# Fitting a minibinder to a PA2169 family helical bundle

An exposed helix is an awkward thing to bind. At this site, aromatic and aliphatic side chains lie among charged and polar ones, so a partner must cover greasy surface while accommodating groups that are comfortable in water. The target is a PA2169 family four-helix-bundle protein from Alteromonas, and the sequence may represent one domain of it.

Target sequence: MKKISALIKVLNGGIEFYQEGVEKIKEANLKALFGQMIEEKQEAVASLQGFAVAEQGHTETQNDFGVEIRSMYTKLLGNFTSDMAHTYIEQLEEVEDKVLQSIDDALEVKQPTRCATELRRIRTRMQQCHDQMKWFKTESEKRRLSPALSRTS

Starting minibinder, 65 residues: MRFKKMTKKERREQLRLAKDYYRRLKRMAEELEKNAGDWSEDEEIIYDEVIEFSRFVKRLIKYLQ

Structure prediction before any mutation:
């Protein structure tokens, strides 16, 4: 087994990033969305830790450096922007891209059958998470580009 | 993007946060530097991001002081 620890680091970073987003944004529908993302990723991490123990001898609890930088950037910007929801949606959509890429990186390696099966199941769930965040990113961008239209719509 | 004006309390909290992030970014750079010469292309990209973001955070600390 290889790259399972790396995938868990990305998921752990994503969970923490979404949790910070829930604390910082005001919109109730986005808080609920972020909560769903957290739950999906917590389930994925729980299902992968046994494989991480087989890979490296212990569970993986660290966060990916790239995701941490995104979280730091987003939190620092939060006090300089009036559109925190857009900022979090934009950055978290990028984290969803990285989650899918990390799963694909793990699937490119020859894995035990049980691990590969679980990775494919998780990929299906994470694809759904990605598509939801992409939709919200697109809707957030429309509101920023058309303030007059948002007033009448 | 529209920026809001910060209160004194918010400014002090941002300064504390920026100092913490600068320290953590330096640790990340040191960790990556342990394996310099063996980096993948992705690791090279991450190192550049750590360094660039460290410089930004250092400037932010000066601004907030």
């Amino acid at each position: 087994m290889k790259k399972i620890s790396a995938l868990i680091k990305v998921l752990n970073g994503g969970i923490e990033f979404y949790q910070e987003g829930v604390e910082k944004i005001k919109e109730a529908n986005l808080k609920a969305l972020f909560g769903q993302m957290i739950e999906e990723k917590q389930e994925a991490v729980a299902s992968l830790q046994g494989f991480a123990v087989a890979e490296q001898g212990h569970t993986e609890t660290q966060n990916d450096f790239g995701v941490e930088i995104r979280s730091m950037y987003t939190k620092l910007l939060g006090n300089f922007t009036s559109d925190m929801a857009h900022t979090y949606i934009e950055q978290l959509e990028e984290v969803e891209d990285k989650v899918l890429q990390s799963i694909d990186d793990a699937l490119e390696v020859k894995q035990p059958t049980r691990c590969a099966t679980e990775l494919r199941r998780i990929r299906t769930r994470m694809q759904q998470c990605h598509d939801q965040m992409k939709w919200f990113k697109t809707e957030s961008e429309k509101r920023r580009l058309s303030p007059a239209l948002s007033r009448t719509s | 993007m529209r920026f809001k004006k910060m209160t004194k309390k918010e400014r002090r909290e941002q300064l504390r946060l920026a100092k913490d992030y600068y320290r953590r970014l330096k640790r990340m750079a040191e960790e990556l530097e342990k394996n310099a010469g063996d980096w993948s292309e992705d690791e090279e990209i991450i190192y550049d991001e750590v360094i660039e973001f460290s410089r930004f955070v250092k400037r932010l600390i000066k601004y907030l002081q």

All structures and binding outcomes here are computational predictions, and none has been measured.

The starting binder lays two helices along the target's Phe65, Ile69, Met72, Leu76 and Phe80, and binder Arg24 forms a salt bridge with target Glu68. Each mutant is built on, and compared with, the baseline, meaning the best design so far. Substitutions are always in the binder.

## Gln14Leu + Asp42Tyr

Gln14Leu + Asp42Tyr improves predicted binding. In the first helix, Gln14 hydrogen-bonds to target Asn79 and the backbone of target Leu76. Leucine gives up those bonds but packs against the target's Asn79 and Phe80. In the second helix, Asp42 has no stable contact, whereas tyrosine hydrogen-bonds to target Asp64 and leans on target Lys98. Extra coverage at either end of the site could explain the gain, and both substitutions enter the baseline.

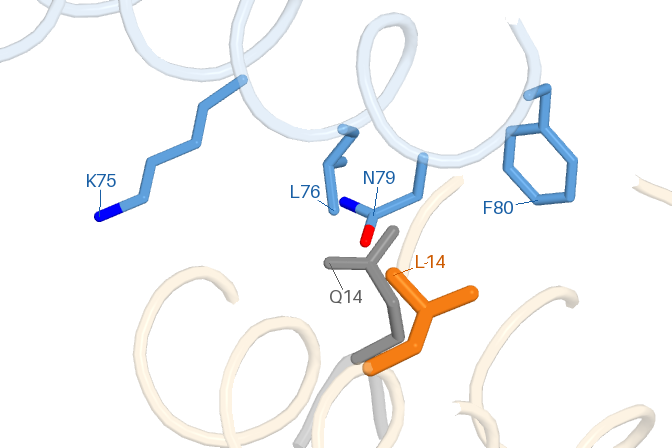
Gln14Leu near target Leu76, Asn79 and Phe80, with the old side chain in gray, the new one in orange and target residues in blue. Only one of the repeated predictions is pictured each time, with dashes for its possible hydrogen bonds; a bond that most other predictions lack is treated as absent in the text.

## Tyr21Ala + Glu31Asp

With Tyr21Ala + Glu31Asp, predicted binding is reduced. Tyr21, midway along the first helix, covers the target's Met72, Lys75 and Leu76, while alanine only grazes Met72 and Leu76. Asp31 keeps the contact that Glu31 makes with target Phe65. Lost packing at position 21 is the likelier cause, although binder Arg24 also ends up near the like-charged target Lys75. The baseline stands.

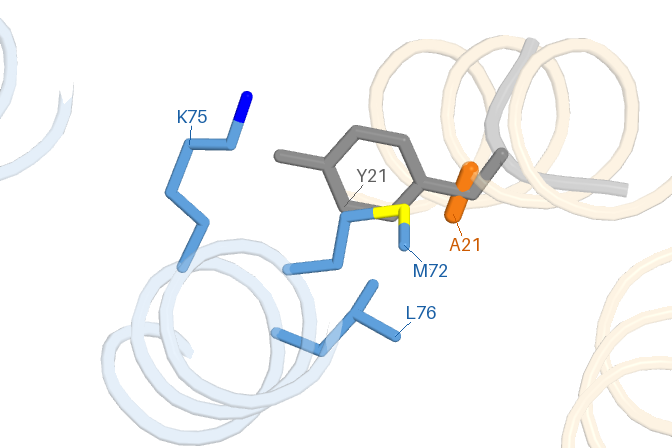
Tyr21Ala beside target Met72, Lys75 and Leu76.

## Ile46Thr

Ile46Thr leaves predicted binding essentially unchanged. Ile46, in the second helix, rests on target Phe65, and the smaller threonine merely brushes the target's Phe65 and Gly66. Close packing here appears dispensable, but the baseline keeps isoleucine.

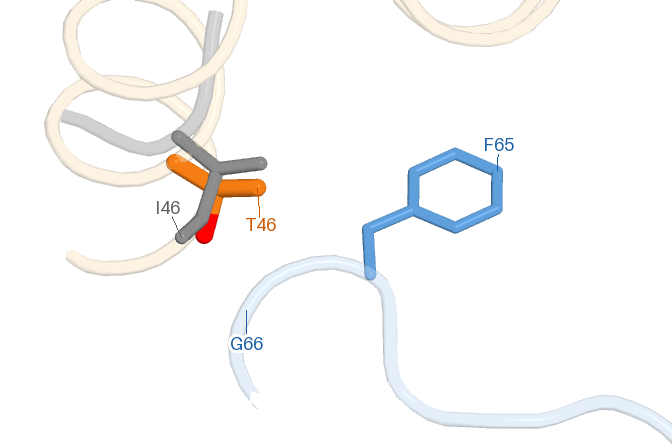
Ile46Thr next to target Phe65 and Gly66.

## Ile46His + Val57Thr

Ile46His + Val57Thr brings a large predicted loss and is set aside. The mutant cannot be placed reliably on the target, so its contacts are unknown. Histidine puts a polar ring where isoleucine meets target Phe65, and threonine adds a hydroxyl where valine skims target Leu76. Either could disturb the interface or the binder's own packing.

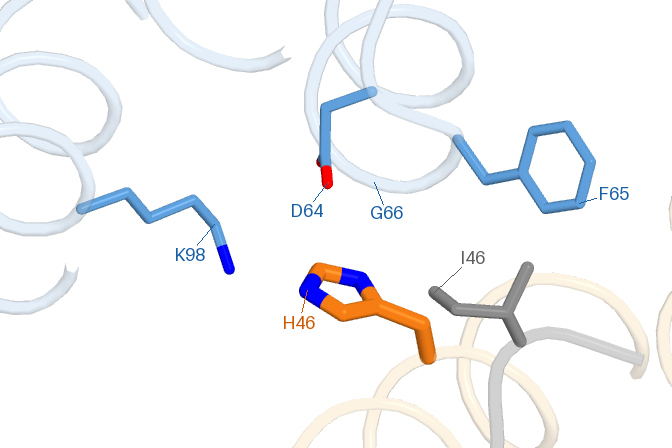
Ile46His with target Asp64, Phe65, Gly66 and Lys98.

## Arg24Lys + Leu32Arg + Ile46Lys

The mutant Arg24Lys + Leu32Arg + Ile46Lys underperforms badly in silico and has no trustworthy bound model. Lysine preserves the charge of Arg24, but Leu32 and Ile46, both hydrophobic partners of target Phe65, become cations. Burying charge is costly, which offers a plausible explanation. None of these substitutions is kept.

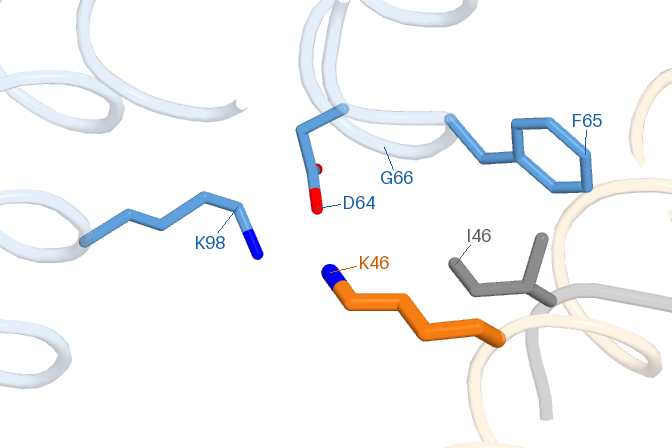
Ile46Lys among target Asp64, Phe65, Gly66 and Lys98.

## Lys26Gln + Met28Ile

Predicted binding holds level with Lys26Gln + Met28Ile. Neither residue at position 26 engages the target, and Ile28 packs against the target's Phe65 and Glu68 as methionine does. A branched hydrophobe seems an adequate replacement at this first-helix position, and the baseline stays as it is.

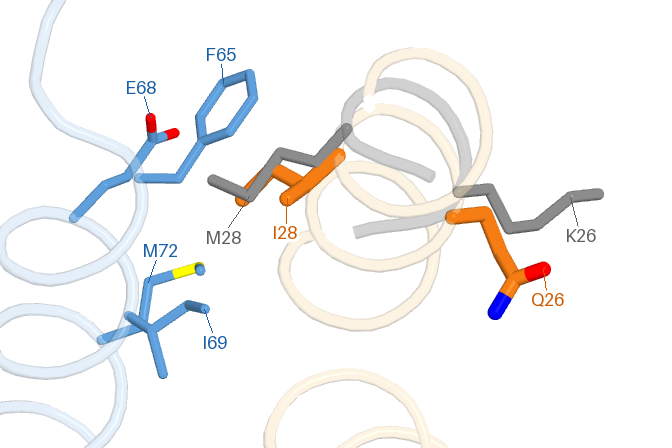
Met28Ile and Lys26Gln, shown with target Phe65, Glu68, Ile69 and Met72.

## Tyr21Thr

Tyr21Thr performs about as well as the baseline in silico. Threonine gives up target Lys75 but still packs on the target's Met72 and Leu76, which alanine hardly reaches. The aromatic ring therefore looks unnecessary, though tyrosine remains for now.

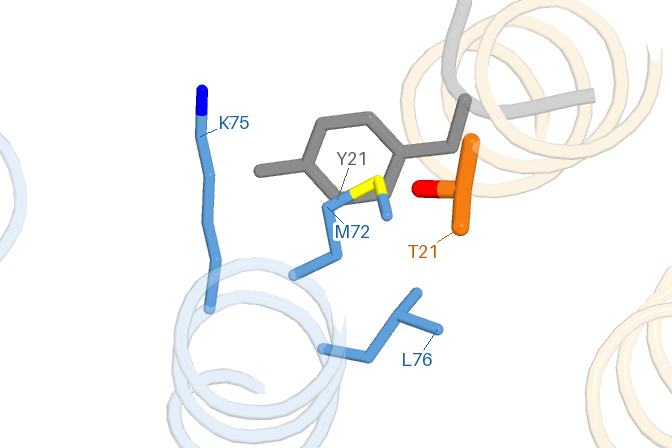
Tyr21Thr facing target Met72, Lys75 and Leu76.

## Tyr21Ile

Tyr21Ile yields a predicted gain and joins the baseline. Like threonine, isoleucine is beta-branched and contacts the target's Met72 and Leu76 without Lys75, but its wholly nonpolar side chain probably suits these two residues better. Packing also spreads nearby: binder Met28 now reaches the target's Ile69 and Met72, and binder Ile46 reaches target Ile69.

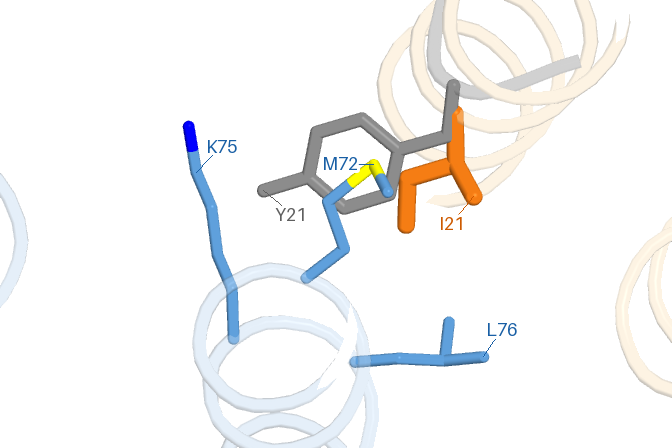
Tyr21Ile alongside target Met72, Lys75 and Leu76.

## Met1Leu

Met1Leu makes no appreciable difference to predicted binding and is not adopted. Leucine packs on target Phe80, which methionine only grazes. A contact made from the binder's terminal loop may be too mobile to matter.

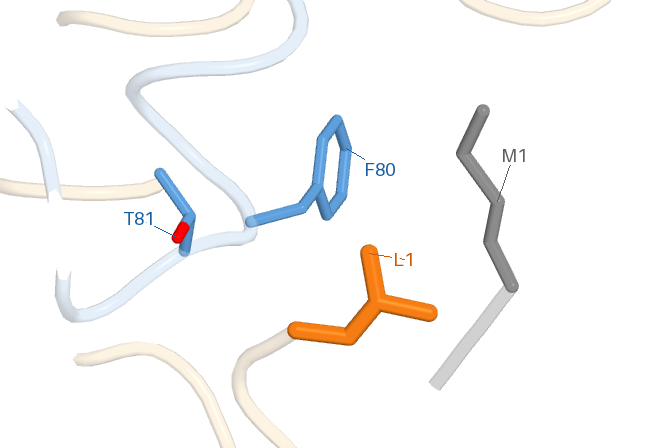
Met1Leu near target Phe80 and Thr81, with the old binder overlaid on the new pose.

## Phe3Arg + Glu49Ala

Phe3Arg + Glu49Ala underperforms the baseline in silico. Phe3, in the same loop, packs against target Phe80, whereas arginine finds no lasting partner. Position 49 only skims target Ile69 with either residue. The lost aromatic contact is the more visible explanation, though removing Glu49 may contribute. Both original residues stay.

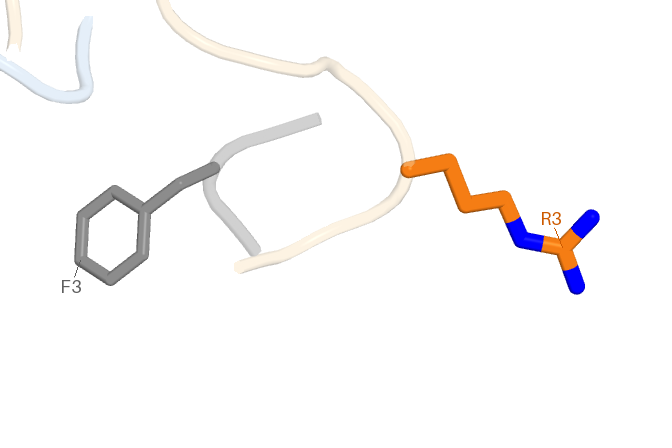
Phe3Arg with the old binder overlaid on the new pose and no target residue close enough to draw.

## Leu14Gln + Arg24Met

For Leu14Gln + Arg24Met, the result is a predicted loss. Gln14 recovers its hydrogen bonds to target Asn79 and the target Leu76 backbone, and still touches target Phe80. Met24 keeps arginine's packing on target Met72 but cannot form the salt bridge with target Glu68. The restored bonds apparently do not offset losing the leucine, the salt bridge or both, so the baseline is retained.

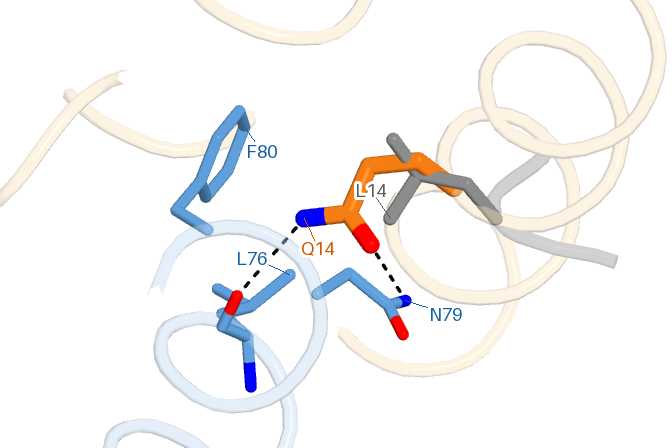
Leu14Gln beside target Leu76, Asn79 and Phe80.

## Leu25Phe + Leu32Phe

Leu25Phe + Leu32Phe sharply reduces predicted binding, and no dependable pose emerges. In the baseline, these first-helix leucines contact target Met72 and target Phe65, respectively. Phenylalanine is also hydrophobic, so the trouble may be fitting a larger, rigid ring at one or both positions. The leucines remain.

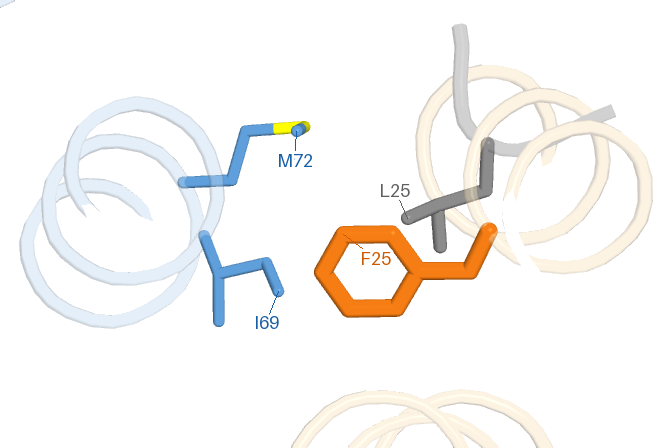
Leu25Phe next to target Ile69 and Met72.

## Met28Ile + Ile46Thr + Val50Ala

Met28Ile + Ile46Thr + Val50Ala outperforms the baseline in silico, and all three substitutions are carried forward. Ile28 keeps the target's Phe65 and Ile69 but releases Glu68 and Met72. Thr46 keeps target Phe65 but leaves target Ile69, and Ala50 only brushes the Ile69 that valine packs against.

These reduced contacts do not explain the gain, although less bulk might let the helices seat more comfortably. Met28Ile and Ile46Thr each appeared in a neutral mutant of an earlier baseline, but Val50Ala is never tested alone, so credit belongs to the combination.

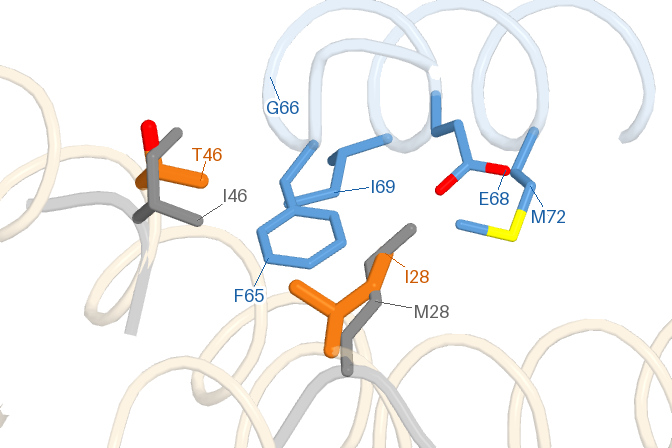
Met28Ile and Ile46Thr around target Phe65, Gly66, Glu68, Ile69 and Met72.

## Leu17Gln + Ile28Trp + Glu31Leu

Predicted binding falls steeply with Leu17Gln + Ile28Trp + Glu31Leu. Gln17 trades packing on target Leu76 for a hydrogen bond to target Asn79. Trp28 keeps target Phe65 but shifts from the target's Ile69 to Glu68 and Met72, while Leu31 loses glutamate's contact with target Phe65. Thinner coverage of the hydrophobic strip and crowding by tryptophan are both possible causes. The mutant is dropped.

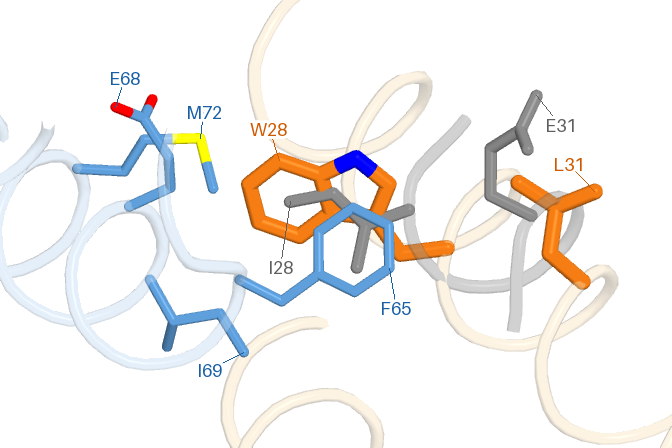
Ile28Trp and Glu31Leu with target Phe65, Glu68, Ile69 and Met72.

## Met6Lys + Arg16Lys + Lys62Arg

Met6Lys + Arg16Lys + Lys62Arg is neutral in silico and is not retained. Positions 16 and 62 stay clear of the target. Unlike Met6 in this baseline, Lys6 hydrogen-bonds to the backbone of target Asn79 and packs on target Phe80. As with Met1Leu, added contact from the loop brings no evident benefit.

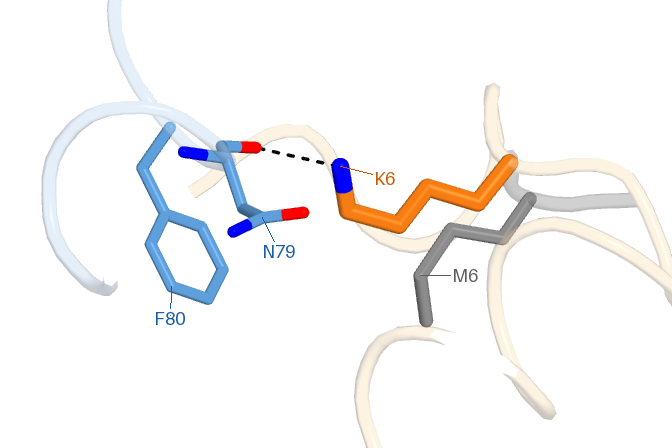
Met6Lys near target Asn79 and Phe80.

## Tyr42Phe + Phe53Glu

A large predicted loss follows Tyr42Phe + Phe53Glu, with no credible bound arrangement. Phe42 lacks the hydroxyl that can hydrogen-bond to target Asp64. Glu53 puts a carboxylate where a second-helix ring covers the target's Met72, Tyr73 and Leu76. That central charge is the stronger suspect, though the effects are not separated. Neither substitution is kept.

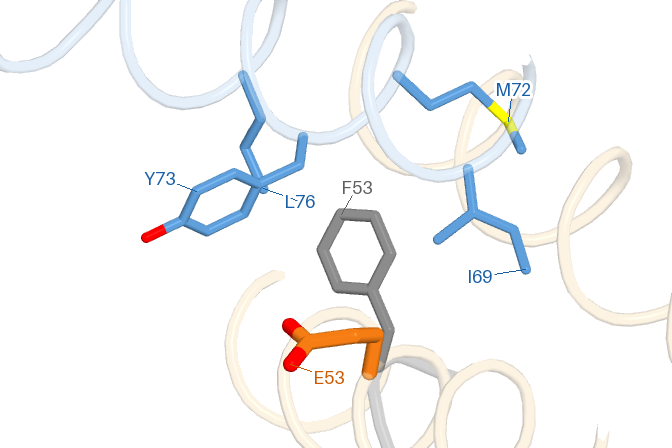
Phe53Glu by target Ile69, Met72, Tyr73 and Leu76, with the mutant overlaid on the earlier design's pose.

## Leu32Arg

Leu32Arg alone greatly reduces predicted binding and leaves the pose uncertain. Leucine packs on target Phe65, and a long, charged side chain apparently cannot take its place. This substitution could also account for the loss in the earlier mutant containing it, so Arg24Lys and Ile46Lys cannot be judged individually. Leu32 stays.

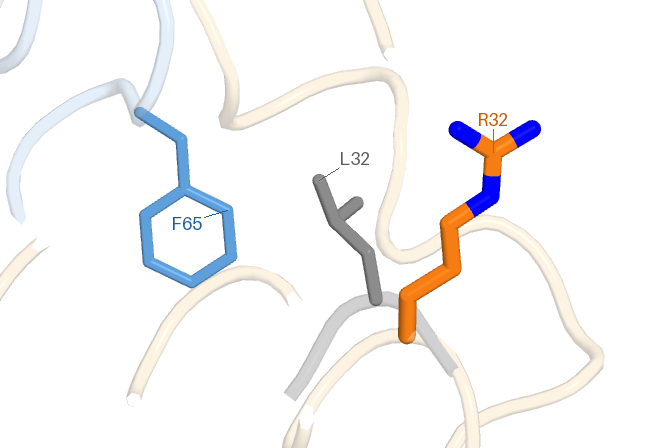
Leu32Arg beside target Phe65, with the mutant overlaid on the earlier design's pose.

## Arg2Ser + Ile45Lys

With Arg2Ser + Ile45Lys, predicted binding is unchanged, and so is the baseline. Neither the loop position nor the second-helix position makes a stable target contact before or after, which probably explains the tolerance.

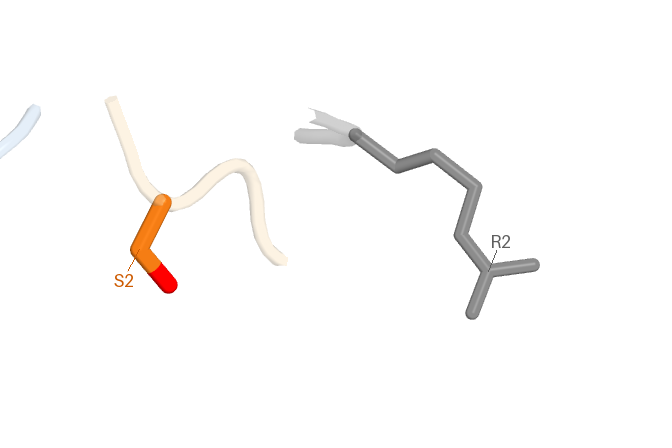
Arg2Ser with the old binder overlaid on the new pose and no target residue near enough to show.

## The resulting design

The best design carries Gln14Leu + Tyr21Ile + Met28Ile + Asp42Tyr + Ile46Thr + Val50Ala. Its predicted binding is greatly improved over the start, and its interface is modelled with confidence.

Final sequence: MRFKKMTKKERRELLRLAKDIYRRLKRIAEELEKNAGDWSEYEEITYDEAIEFSRFVKRLIKYLQ

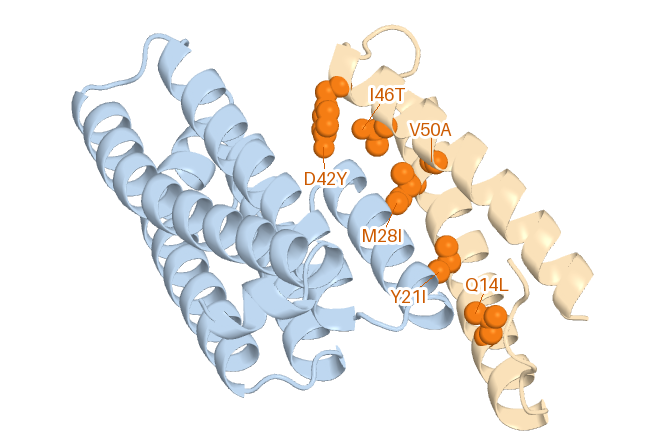
The final complex, with the target in pale blue, the binder in pale orange and side chains that differ from the start as orange spheres.

## What this target asks of a binder

The predictions favor well-fitted hydrophobic coverage from target Phe65 to Phe80. At the center, binder Leu17, Ile21, Leu25 and Phe53 together cover the target's Met72 and Leu76, and isoleucine is the best residue tried at position 21. Around the target's Phe65 and Ile69, the preferred binder has Leu32 and Ile28, with compact Thr46 and Ala50. Binder Phe3 and Leu14 cover target Phe80.

The favored polar contacts lie along the margins, where binder Arg24 pairs with target Glu68 and binder Tyr42 with target Asp64, although neither is tested in isolation.

The clearest thing to avoid is arginine at binder position 32. Mutants with several substitutions also caution against charge at 53, alanine at 21, histidine at 46 and bulky rings at 25, 28 or 32. Extra contacts from the terminal loop and changes away from the interface offer little predicted benefit.